Nanobody designs against a DUF4258 domain-containing protein from Methanolobus

Target sequence: MGKSDLKHIQDMIIQDKFIVSDHARTRMFQRNVTTDELIKAVNNSSIIEEYPDDRPCPSVLLLGFVNNEAFHVVVADCTDHARIITVYYPAKDKWIENKIRVDDK

Starting nanobody, numbered sequentially along the chain: QVQLVESGGGSVQAGGSLRLSCAASGTTYSINRMGWFRQAPGKEREGVAALNTGSGKTYYADSVKGRFTVSLDNAKNTVYLQMNSLKPEDTALYYCAASEVSFPYFKDEELYNYWGQGTQVTVSA

Here is the predicted structure of the unmutated complex.
């Protein structure tokens, strides 16, 4: 029942109903990713992992793109707003096709 | 928002034991993962152990399985790392870390939002 709906998350982002965590904001600054680029990445994304039991809100891992590079966004769906928890470029040694985790030994 | 404070580090001879503590304060209700990382001199930081704060599920690096135990005291918002049968190669600065996300692979540092300042563990031969 706690499954997240990508369209709902995207709608909240477009409507400026979201908060960027301090952690995610720092990551965006370090990687020169603007808020507009983040919004575009979420709006052209797919859910590649779900964390439905996360508290206080369920969260998902999105695969989107910044300047044609794969970009990961972890977002919480808090129903009346979204929270951007963290962002990063997926490492080639940790991800197959930027969407399937490689088991680390 | 969340602060993590480690304690319990020190010096011990090989074969000995230590117990690390990490007290969390602030908005801890949003924490879904707590874990321990370590960094030896000249090496990259590595994941040691972690637990999911909701389910209680635990995770261990292969190098510490059977020797280290991670546990949580919900009433105190404190995670512990019991380290038994210590070896010189366990010598490192140990960091507590926490995440708002219960991602599947506990070693992924990118997904940890909060970090302590570390506590030193030294194991002499």
């Amino acid at each position: 029942m706690g499954k997240s709906d990508l369209k709902h998350i995207q709608d909240m982002i477009i409507q400026d109903k979201f908060i960027v965590s301090d952690h995610a904001r720092t990551r965006m600054f370090q990687r020169n990713v603007t808020t507009d680029e983040l919004i575009k990445a979420v709006n052209n994304s797919s859910i590649i992992e779900e964390y439905p039991d996360d508290r206080p809100c369920p969260s998902v891992l999105l695969l989107g793109f910044v300047n044609n590079e794969a970009f990961h966004v972890v977002v919480a769906d808090c129903t009346d707003h979204a929270r951007i928890i963290t962002v990063y470029y997926p490492a080639k040694d940790k991800w197959i096709e930027n969407k399937i985790r490689v088991d680390d030994k | 928002q969340v602060q993590l404070v480690e304690s319990g580090g020190g010096s011990v001879q090989a074969g000995g034991s230590l117990r690390l503590s990490c007290a969390a304060s602030g908005t801890t209700y949003s924490i879904n993962r707590m874990g321990w990382f370590r960094q030896a001199p000249g090496k990259e930081r590595e994941g040691v152990a972690a637990l999911n704060t909701g389910s209680g599920k635990t995770y261990y690096a292969d190098s510490v399985k059977g020797r280290f135990t991670v546990s949580l005291d919900n009433a105190k918002n404190t995670v512990y790392l019991q380290m038994n049968s210590l070896k010189p190669e366990d010598t490192a600065l140990y960091y507590c870390a926490a995440s708002e996300v219960s991602f599947p692979y506990f070693k992924d540092e990118e997904l940890y939002n909060y970090w302590g300042q570390g506590t030193q563990v030294t194991v002499s031969a």

The structures and binding effects described here, however plausible, were computed rather than measured.

Design 1. Following N32Y, F103W and Y112S, predicted binding was greatly reduced relative to the starting sequence, which remained the parent. Binder N32 (CDR1) had rested against target D54 and hydrogen-bonded to the R55 backbone. In CDR3, F103 had lain against target Y51, and Y112 had grazed target H23. The variant could not be placed reliably, leaving the cause unclear.

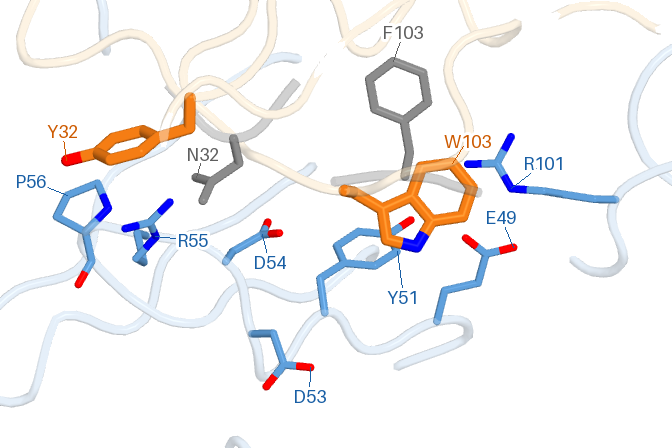
F103W and N32Y near target Y51, D54 and R55, with old side chains gray, new ones orange and target residues blue. Dashes in these pictures mark polar contacts in a single prediction; a bond that most other predictions lack is treated as absent in the text.

Design 2. V101A, S102K and F103L, all in CDR3, were predicted to make the binder far less potent than the parent sequence. Binder V101 had nestled against target Y51, V74 and I85, while S102 had hydrogen-bonded to target D54. No dependable binding arrangement emerged. Shrinking the valine or replacing the serine hydroxyl may have hurt, but neither was separable from F103L.

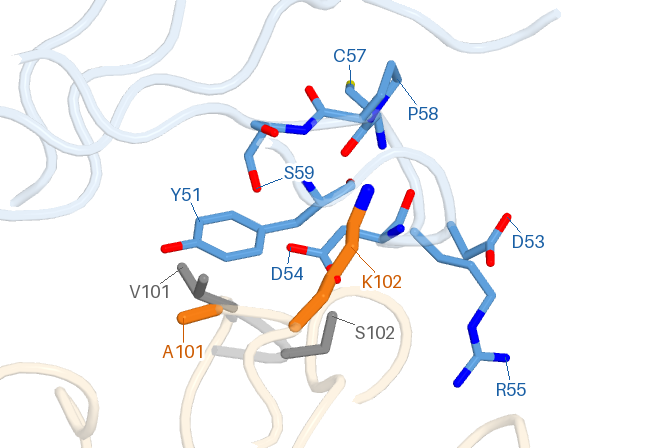
V101A and S102K, overlaid on the parent's pose, near target Y51, D54 and R55.

Design 3. The T53W variant, altered in CDR2, was expected to bind on par with the parent sequence and was not kept. The threonine's hydrogen bond to target R55 gave way to tryptophan packing on the same residue. Aromatic rings pair well with arginine, so one contact may have offset the other.

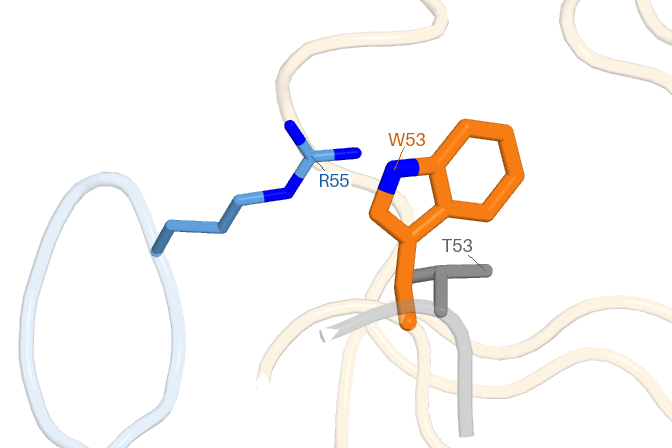
T53W beside target R55.

Design 4. Put simply, N113A made the modelled binder stick more tightly, and it entered the parent sequence. This CDR3 asparagine had only brushed target H23 and I85, whereas alanine sat against H23. A methyl group probably fitted there without the cost of partly burying a polar amide.

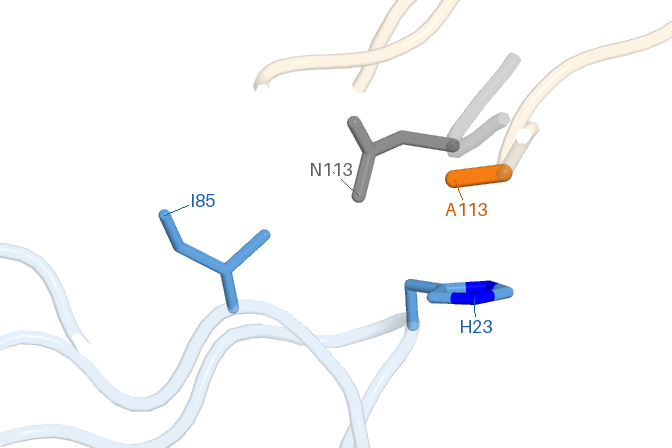
N113A with target H23 and I85.

Design 5. Following L111M, computed binding was enhanced, and the mutation was carried forward. In CDR3, leucine had leaned on target Y88; methionine kept that contact and also reached target V74. Its longer, flexible side chain apparently covered this hydrophobic strand surface better.

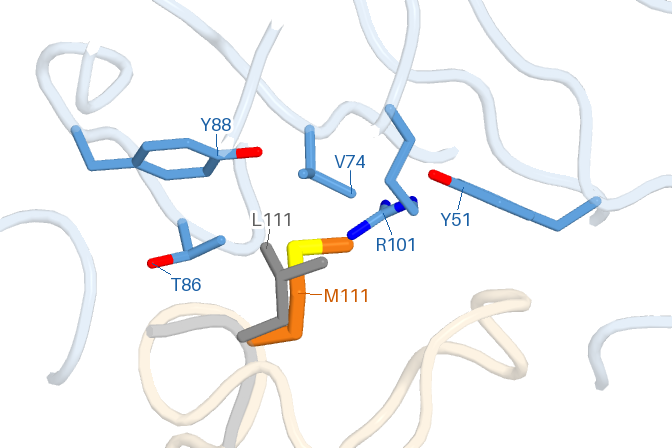
L111M with target V74, T86 and Y88.

Design 6. S30L, F103I and D108Q left the binder far less potent than the parent sequence in the prediction. Binder L30 gained packing on target P56, and I103 still met target Y51. However, the salt bridge from binder D108 to target R101 became neutral hydrogen bonds to R101 and Y88. Binder E110 also lost its salt bridge to target R27, and binder P104 left target E49 and R101. The lost charge pairs may have outweighed the new packing, though no mutation was isolated.

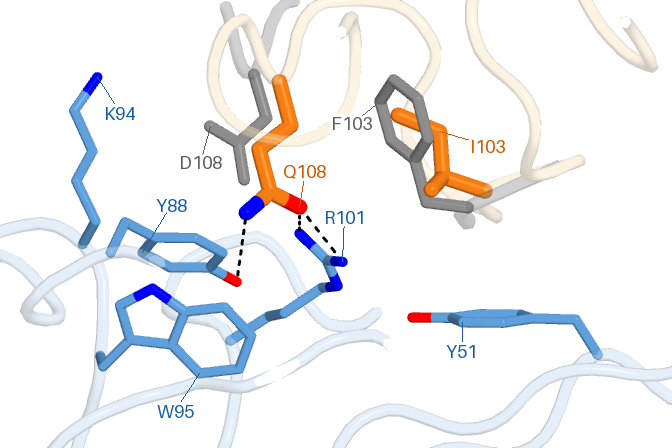
D108Q and F103I with target Y51, Y88 and R101.

Design 7. The G54L variant was expected to match the parent sequence in binding and was set aside. Leucine at this CDR2 position lay against target R55, which glycine had scarcely reached. The added contact was perhaps too peripheral to matter.

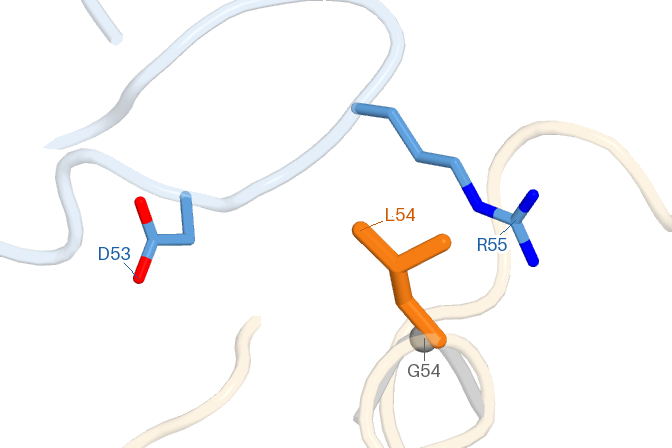
G54L near target D53 and R55.

Design 8. In short, E100D, F103L and Y105I made the binder stick much less tightly in the model, with no trustworthy placement. In the parent sequence, E100 had formed a salt bridge with target R83 and touched I85. Binder F103 had met target Y51, and Y105 had lain along target D103 and D104, hydrogen-bonding to the latter's backbone. The shorter acid may have fallen short of R83, but any of the three mutations could have contributed.

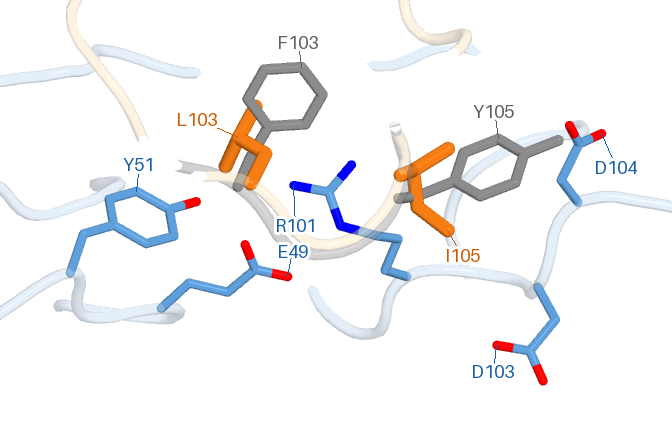
Y105I and F103L near target Y51, D103 and D104.

Design 9. Following M111N, predicted binding fell sharply below that of the parent sequence. Methionine had pressed against target V74 and Y88, whereas asparagine only skimmed these and target T86 and R101. Together with the leucine result, this suggested that the site favored a long, nonpolar side chain.

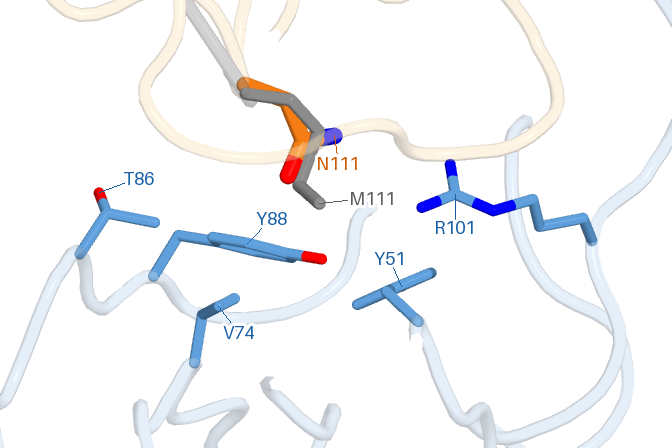
M111N with target V74, T86, Y88 and R101.

Design 10. Y29R, in CDR1, left the binder about as potent as the parent sequence in the calculation and was not adopted. Tyrosine had rested on target P56, while arginine made only glancing contact with P56 and R55. The ring's packing therefore seemed dispensable.

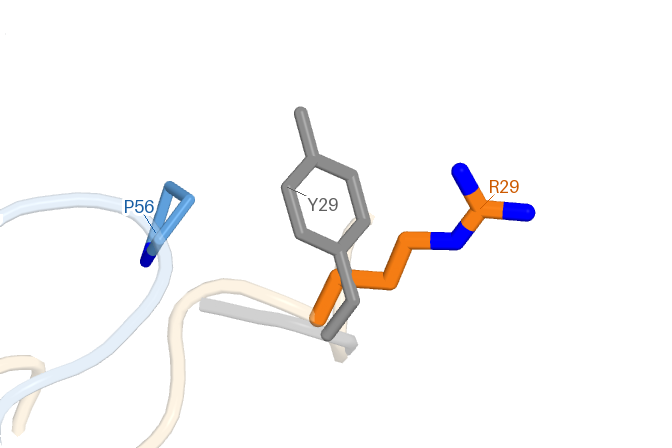
Y29R beside target P56.

Design 11. The V101R variant was expected to bind far more weakly than the parent sequence. Valine had sat against target Y51 and I85, and with arginine no credible complex was obtained. A long, charged side chain was probably hard to accommodate in this hydrophobic patch.

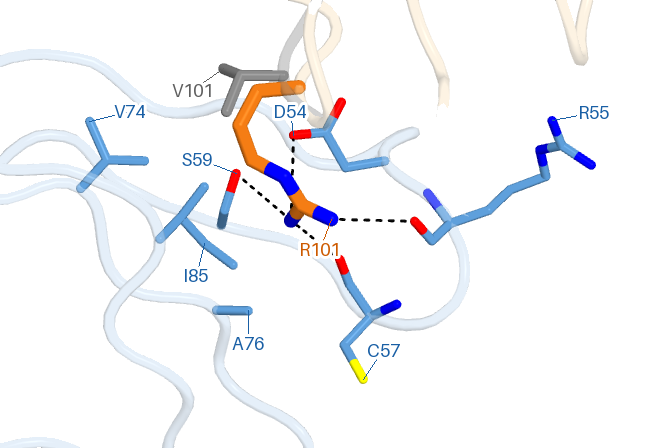
V101R near target D54, V74 and I85.

Design 12. Put simply, F103S made the binder stick more tightly in the prediction, and it joined the parent sequence. Serine touched target Y51, as phenylalanine had. Elsewhere, binder M111 gained contact with target L61, while binder P104 lost target E49 and R101. Removing the ring may have let CDR3 settle differently, although the contacts did not clearly explain the gain.

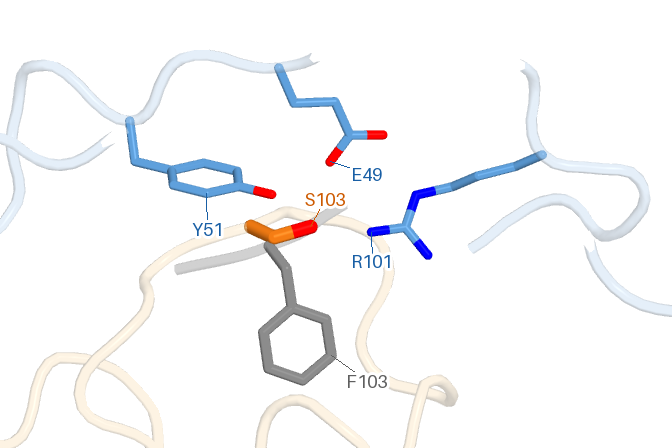
F103S with target E49, Y51 and R101.

Design 13. Following S102D, S103T and Y105E, modelled binding was reduced relative to the parent sequence. Binder D102 kept only the backbone hydrogen bond to target D54, and T103 still touched target Y51. Binder Y105 had packed against target R101, D104 and K105; glutamate retained R101 but put negative charge near D104. Binder P104 regained target E49 and R101, while E110 lost its backbone bond to target R27. Placing acids beside target acids was a plausible, though unisolated, cause.

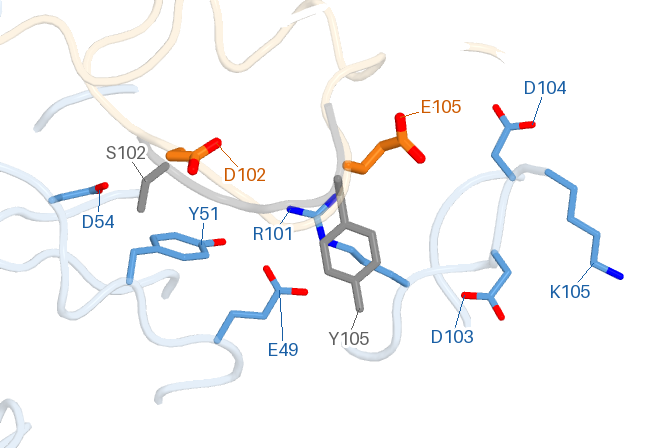
Y105E and S102D with target D54, R101 and D104.

Design 14. D108N rendered the binder less potent than the parent sequence, according to the prediction. The salt bridge to target R101 was replaced by a hydrogen bond to target Y88. Binder M111 lost target V74, and E110 traded its backbone bond to target R27 for one to H23, also gaining a salt bridge to R31. Since aspartate and asparagine are similar in size, the missing charge was the likeliest cause.

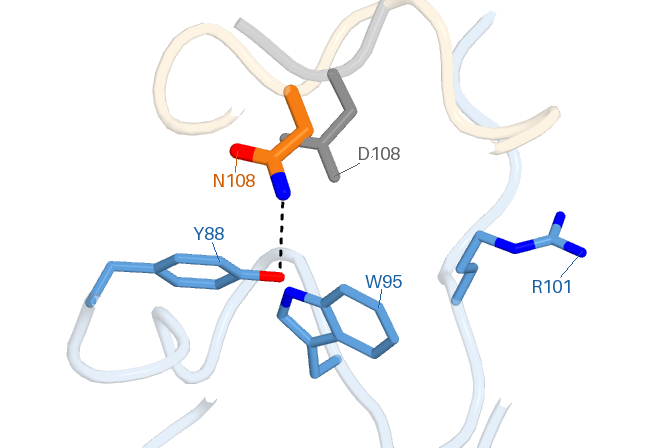
D108N with target Y88, W95 and R101.

Design 15. The P104K variant was expected to bind much like the parent sequence and was not retained. Proline had touched target K105, whereas lysine found no lasting partner, and binder Y105 also lost K105. These contacts at the target's C-terminus apparently contributed little.

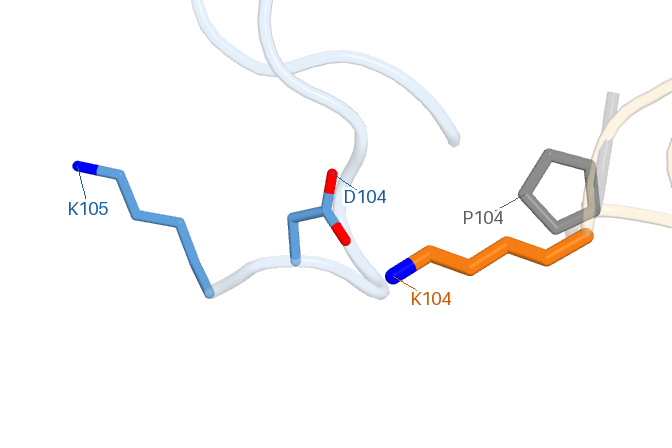
P104K near target D104 and K105.

Design 16. In short, S102G, S103N and D108K made the binder stick far less tightly than the parent sequence in the model, and its position was uncertain. The mutations removed the serine hydroxyl beside target D54, enlarged the residue against target Y51, and reversed the charge facing target R101. Repulsion from R101 would fit the D108N result, but the individual effects were unresolved.

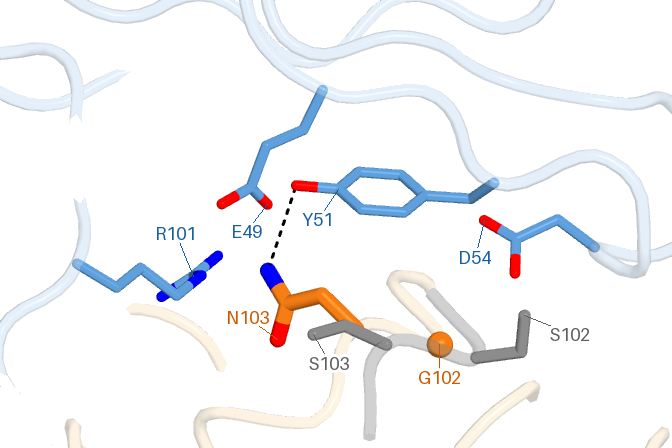
S103N and S102G near target Y51 and D54.

Design 17. Following S30R, R33I and P104K, predicted binding was enhanced, and all three entered the parent sequence. In CDR1, S30 had barely reached target R55 and P56; arginine packed against P56 and R83, despite sharing the latter's charge. Binder residue 33 had no stable target contact before or after, and K104 had none. Binder Y105 gained a hydrogen bond to target D104 but lost K105, and M111 lost target L61. Because P104K alone had made little difference, the CDR1 mutations probably mattered more, though their shares were unknown.

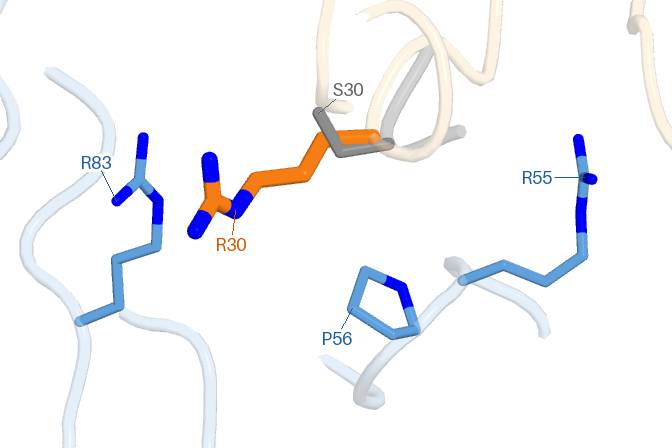
S30R with target R55, P56 and R83.

Design 18. G54V left the binder's computed potency about equal to that of the parent sequence and was not kept. Valine added packing on target R55, but binder I31, N32 and T53 each lost a hydrogen bond to that residue. As with leucine, extra bulk here brought no evident net benefit.

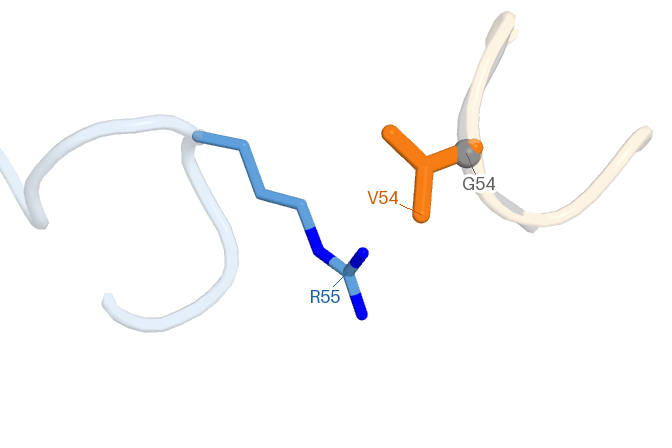
G54V beside target R55.

Design 17 was the best overall, carrying S30R, R33I, F103S, P104K, L111M and N113A. It was predicted to bind far better than the starting nanobody, with a confidently modelled interface.

Final sequence: QVQLVESGGGSVQAGGSLRLSCAASGTTYRINIMGWFRQAPGKEREGVAALNTGSGKTYYADSVKGRFTVSLDNAKNTVYLQMNSLKPEDTALYYCAASEVSSKYFKDEEMYAYWGQGTQVTVSA

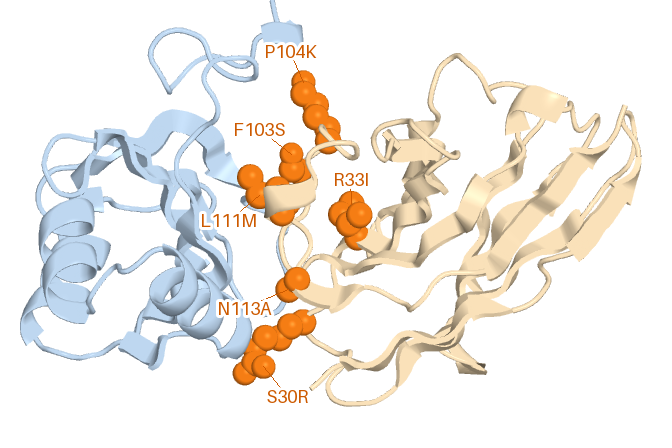
The final complex, with the target pale blue, the binder pale orange and side chains that differ from the start as orange spheres.

Overall, the predictions favored a CDR3 that covered the target's hydrophobic strand surface: binder V101 against target Y51, V74 and I85, and a long, nonpolar M111 against target V74 and Y88. Small residues were preferred at binder 103 and 113, with serine beside target Y51 and alanine beside target H23.

Around this core, binder E100, D108 and E110 paired with target R83, R101 and R27, respectively, although only D108 was tested alone. Binder S102 and Y105 hydrogen-bonded to target D54 and D104. CDR1 and CDR2 met the target's D54–P56 loop, and binder positions 29, 53, 54 and 104 tolerated the single substitutions tried.

The predictions disfavored arginine at binder 101, a short polar residue at 111 and loss of the negative charge at 108. Less certainly, they argued against placing acids next to target D54 and D104.